Varying an antibody against a bacterial RidA protein

The target is a bacterial protein of the RidA family, or possibly one domain of it. The site combines loops with parts of helices and mixes charged and nonpolar side chains. The binder is an antibody Fv, with a heavy chain (HC) and a light chain (LC).

Target sequence: MLFISGQVPADENQRVPPDYPSQYRLAWANVERQLKAAGMSFDNLVKATIFLSDRALIAQSKGLRASILGERTPAITIVLTGIYDEKWLLEIEAVAAA

Starting design: VH: QVQLQESGPGLVAPSQSLSITCTVSGFSLTVVPVNWVRQPPGKGLEWLGMIWFKGSTDYNSALKSRLSISKDNSKSQVFLKMNSLHTDDTARYYCARVYSFGSLYWGQGTTLTVSS VL: DIVLTQSPASLSASVGETVTITCRASGNIYNYLAWYQQKQGKSPQLLVYYASNLADGVPSRFSGSGSGTQYSLKINSLQPDDFGSYYCQHQLDSPATFGGGTKLEIK

Numbering is sequential along each chain, not by an antibody scheme, and residues without HC or LC belong to the target. All structures and binding changes here are computed, not measured. Each variant is compared with the working design, the best so far, which is initially the starting design.

The first variant combines HC W52->N and LC D93->I. The tryptophan, in CDR-H2, lies against P18 and K87, and the aspartate, in CDR-L3, against R15. It ranks far lower. The isoleucine still meets R15, but the asparagine finds no steady partner, and HC V98 and LC Q91 lose P18. The large ring probably helps seat that proline.

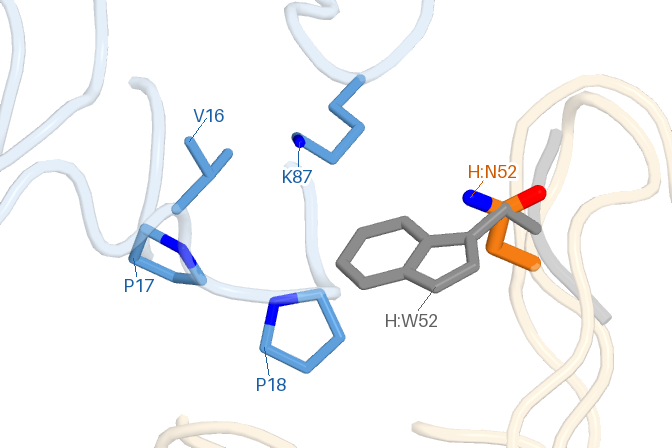
HC W52->N near target P18 and K87, with the old side chain gray, the new one orange and target residues blue. Only one of the repeated predictions is pictured each time, with dashes for its possible hydrogen bonds; the text counts only contacts that most of the models share.

Next, HC G102->K comes with LC D93->L. The glycine, in CDR-H3, hydrogen-bonds to D19 through its backbone, while the aspartate adjoins R15. Binding is predicted to be weaker. The leucine keeps R15, but the glycine's bond disappears, as do those from the HC F101 backbone to D19 and S22. This loop may have no room for the lysine.

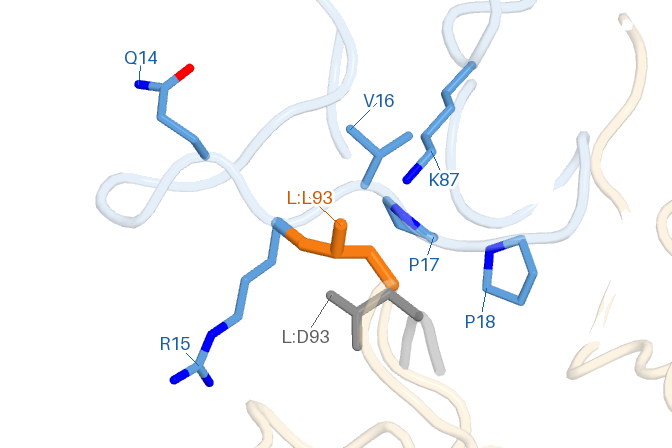
LC D93->L beside target R15, V16 and P18.

HC V31->Y and HC W52->V alter a CDR-H1 valine touching D54, A56, L57 and L89, and the tryptophan at P18 and K87. The pair is strongly deleterious in the prediction. The variant cannot be placed reliably on the target, so its contacts offer no explanation.

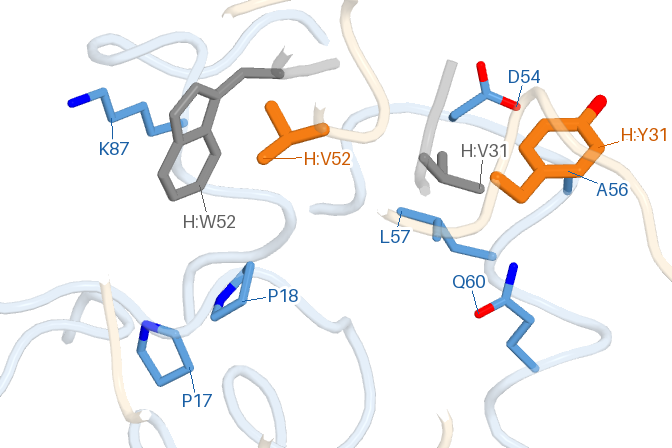
HC V31->Y and HC W52->V with target P18, D54, A56, L57 and K87.

HC S28->P changes a serine that grazes A56, and HC F53->L a ring resting on K87 and L89. Together they are expected to hurt badly. The proline settles against A56, but the leucine reaches only L89, which HC V31 loses. A flat ring may span this patch better.

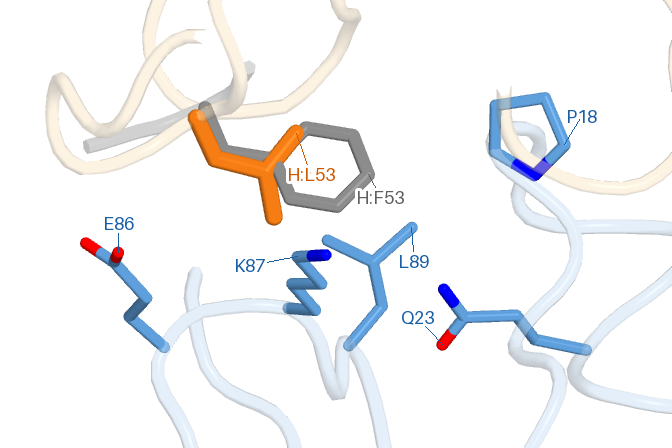
HC F53->L near target K87 and L89.

HC F53->I revisits that ring, alongside LC L92->I, where leucine touches R15. This variant is inferior by the score. HC I53 misses K87, and LC I92 only skims R15. HC K54 gains a salt bridge to D54, but HC T30 and HC V31 lose their contacts there, suggesting that the rearrangement costs more than it returns.

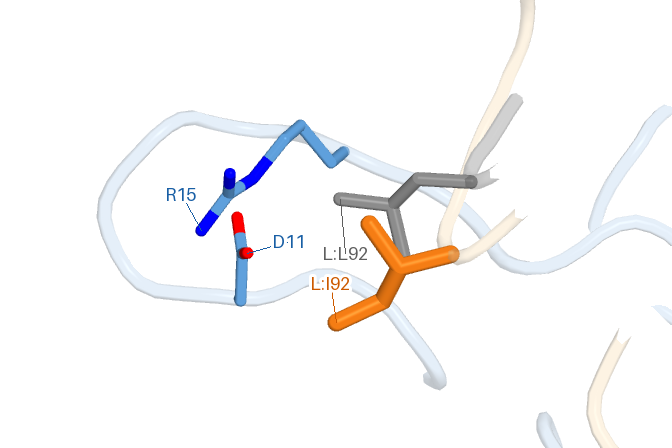
LC L92->I beside target D11 and R15.

Another variant joins HC D58->E, LC Y32->T and LC Q91->Y. The aspartate just reaches K87, the CDR-L1 tyrosine contacts and hydrogen-bonds to S22, and the glutamine touches P18. It ranks lower. The longer glutamate forms a salt bridge with K87, but neither new LC residue holds a contact, and HC F101 loses its bond to S22. Those losses probably outweigh the bridge.

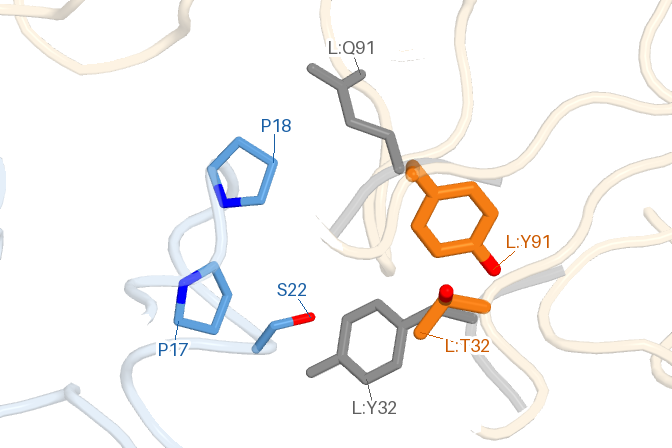
LC Y32->T and LC Q91->Y near target P17, P18 and S22.

HC P33->R replaces a proline lying against P18, and HC F53->Y adds a hydroxyl to the ring on K87 and L89. The result is predicted to bind much more weakly. The tyrosine keeps both contacts and bonds to the P18 backbone. The arginine touches P18, but HC W52 and LC Q91 no longer do, which suggests crowding.

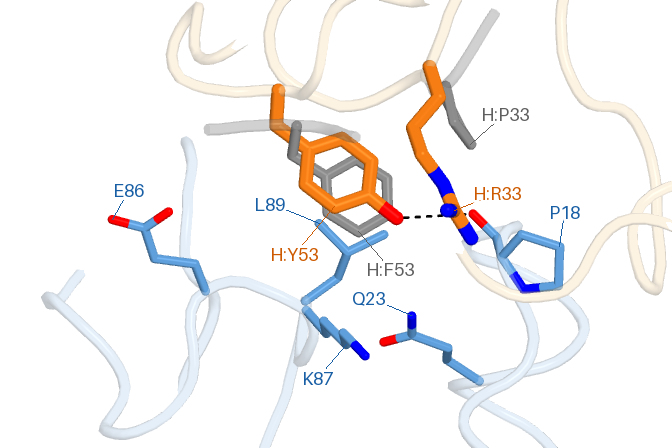
HC F53->Y and HC P33->R around target P18, K87 and L89.

HC F101->M and LC Y32->F involve two rings beside S22. The phenylalanine's backbone bonds to D19 and S22, and the tyrosine also bonds to S22. The swaps are expected to hurt. Methionine preserves the backbone bonds but leans on R25 instead of S22. LC F32 still touches S22 without bonding to it, so the missing hydroxyl is a plausible cost.

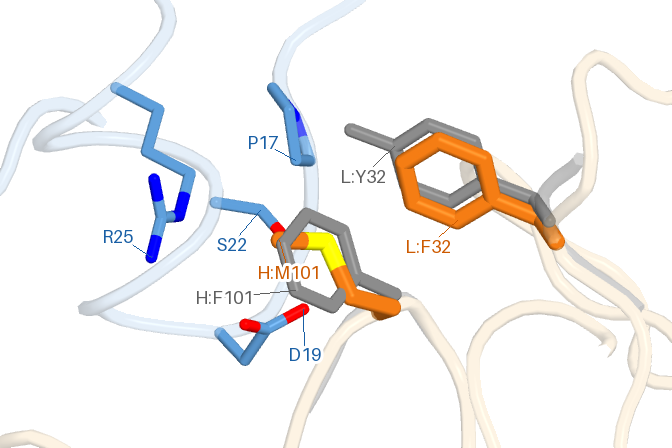
HC F101->M and LC Y32->F near target D19, S22 and R25.

LC Y30->K and LC L92->Y change a tyrosine that brushes R15 and a leucine that sits against it. This variant ranks higher and becomes the working design. The lysine only grazes E12, while the new tyrosine covers both R15 and P17. That broader surface likely helps, though the swaps are not tested separately.

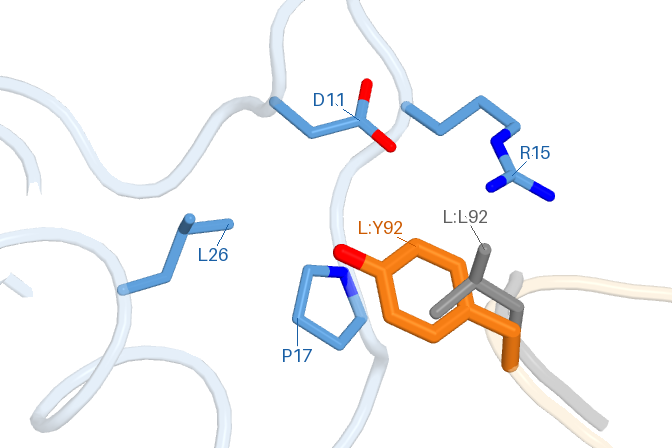
LC L92->Y among target D11, R15 and P17.

HC Y99->S, HC F101->Y and LC Y92->F follow. HC Y99 lightly touches D19 and P21, HC F101 now lies against S22 and R25, and LC Y92 covers R15 and P17. The set is predicted to be neutral and is not kept. LC F92 retains both contacts, and HC Y101 hydrogen-bonds to R25, a gain perhaps offset by HC G102 losing D19.

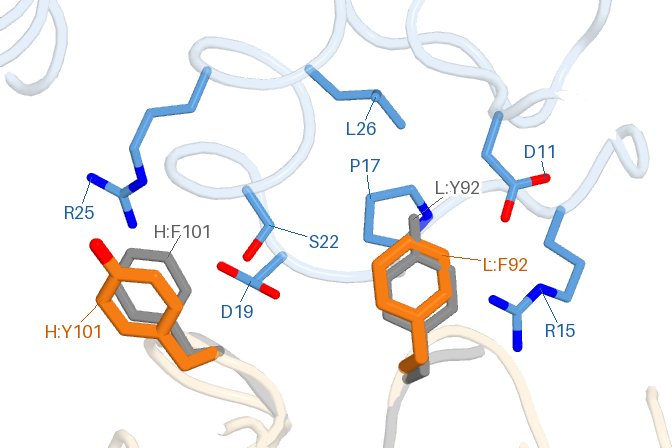
LC Y92->F and HC F101->Y with target R15, P17, D19 and R25.

HC F53->M and LC D93->N alter the ring, which now touches P18 as well as K87 and L89, and the aspartate at R15. Predicted binding weakens. Methionine keeps K87 and L89 but misses P18, and asparagine scarcely reaches R15. HC M50 also loses P18, and LC Y92 loses P17, so looser packing around the prolines may be responsible.

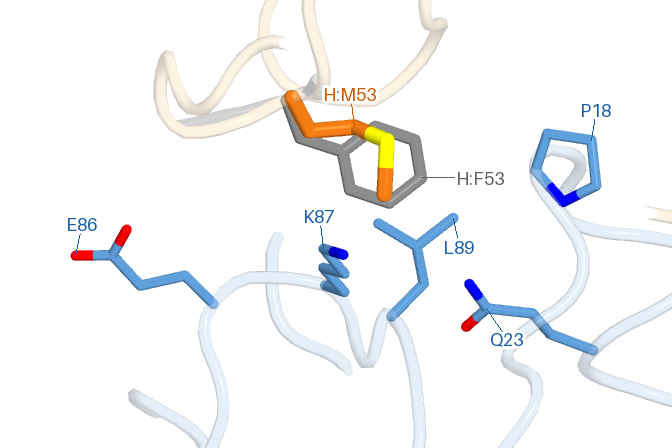
HC F53->M near target P18, K87 and L89.

HC F53->Y returns, with HC S56->V and LC Y92->F. The old residues respectively cover P18, K87 and L89, graze K87, and cover R15 and P17. The variant ranks about level, so the working design stays. HC Y53 keeps K87 and L89 and bonds to Q23 and the K87 backbone, while the valine stays peripheral. Tyrosine thus seems tolerable, pointing to HC P33->R as the likelier earlier problem.

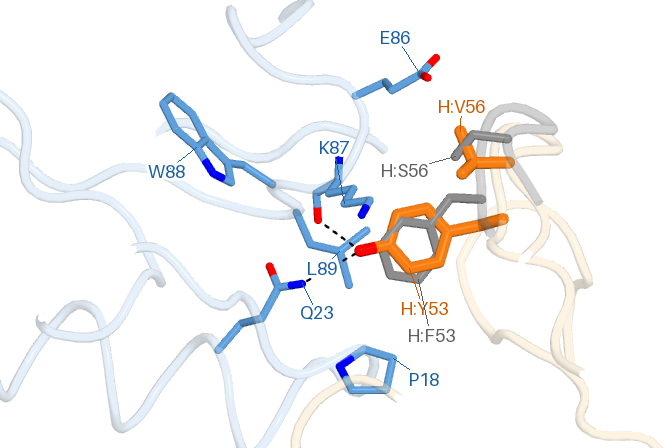
HC F53->Y and HC S56->V beside target Q23, E86, K87 and L89.

HC T30->I and HC G102->E replace residues hydrogen-bonded to D54 and D19, respectively, and LC Y92->F again changes the ring on R15 and P17. The score finds this variant far inferior. Both bonds vanish, the binder shifts, and LC F92 loses P17. Since that phenylalanine appears in neutral variants, the HC swaps are the likelier cause.

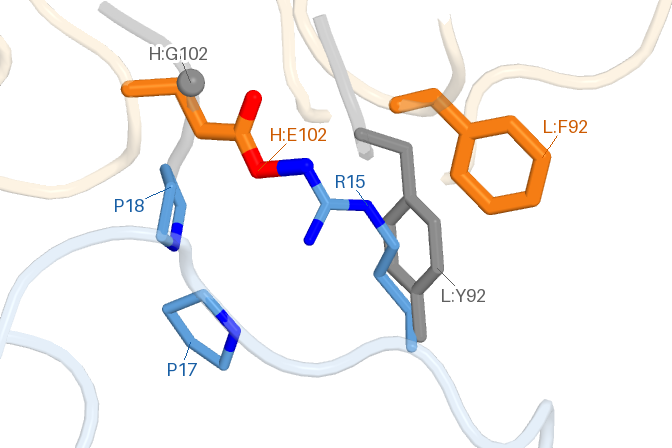
LC Y92->F and HC G102->E near target R15, P17 and P18, with the old binder laid onto the new pose.

HC F101->E is paired with LC P95->V. The phenylalanine touches S22 and R25 and bonds to D19 through its backbone, while the proline has no steady target contact. The variant is predicted to bind more tightly and becomes the working design. Glutamate keeps the backbone bond and forms a salt bridge with R25, apparently outweighing repulsion from nearby D19. The valine makes no steady contact, though an indirect effect is possible.

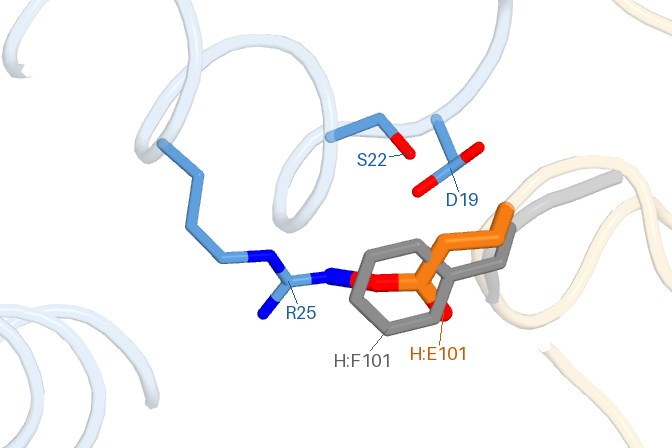
HC F101->E among target D19, S22 and R25.

HC P33->A, LC N53->K and LC D93->A change the proline against P18, a CDR-L2 asparagine with no steady partner, and the aspartate at R15. The combination is predicted to be beneficial and is carried forward. HC A33 only brushes P18, LC K53 stays unengaged, and LC A93 keeps R15. HC W52 gains V16, HC F53 contacts P18, and HC E101 lies closer against R25. Small residues may let their neighbors settle, but no single swap can be credited.

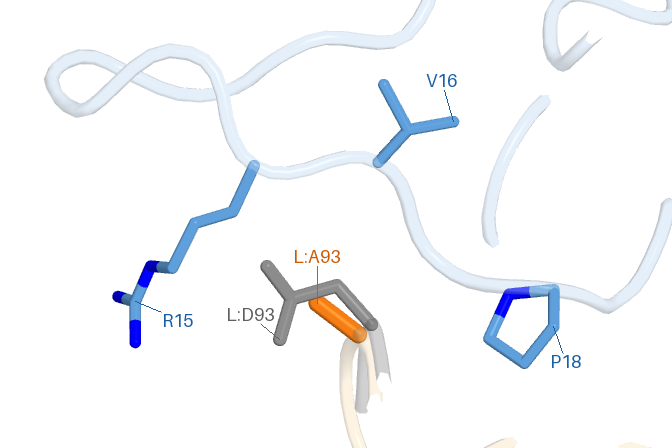
LC D93->A beside target R15, V16 and P18.

This is the best design overall, ranking far above the start with a confidently predicted interface. It carries HC P33->A and F101->E, and LC Y30->K, N53->K, L92->Y, D93->A and P95->V.

Final design: VH: QVQLQESGPGLVAPSQSLSITCTVSGFSLTVVAVNWVRQPPGKGLEWLGMIWFKGSTDYNSALKSRLSISKDNSKSQVFLKMNSLHTDDTARYYCARVYSEGSLYWGQGTTLTVSS VL: DIVLTQSPASLSASVGETVTITCRASGNIKNYLAWYQQKQGKSPQLLVYYASKLADGVPSRFSGSGSGTQYSLKINSLQPDDFGSYYCQHQYASVATFGGGTKLEIK

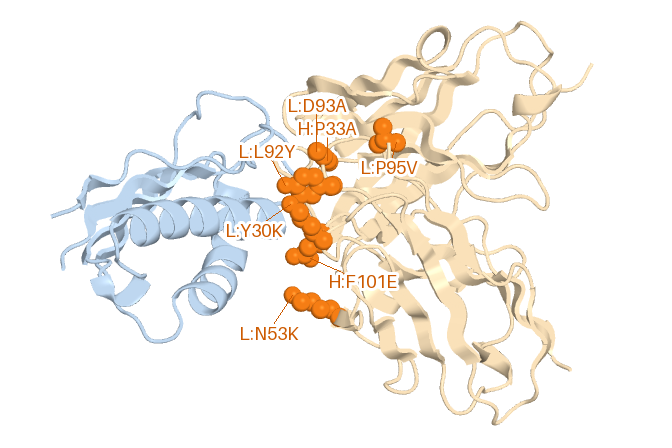
The final complex, with the target pale blue, the binder pale orange and side chains that differ from the start as orange spheres.

The predictions favor aromatic cover for this target's prolines and the long side chains nearby: tryptophan at HC 52 against P18 and K87, phenylalanine or tyrosine at HC 53 over K87 and L89, and either of those rings at LC 92 across R15 and P17. They favor glutamate at HC 101 facing R25, glycine at HC 102 for backbone bonding to D19, and tyrosine at LC 32 for S22. Threonine at HC 30 and valine at HC 31 hold the D54 edge, and alanine is accommodated at HC 33 and LC 93.

Because the swaps come in groups, these preferences are inferences. The predictions argue against bulk at HC 33 or HC 102, nonaromatic residues at HC 52 or HC 53, and adding a salt bridge at the expense of established packing and hydrogen bonds.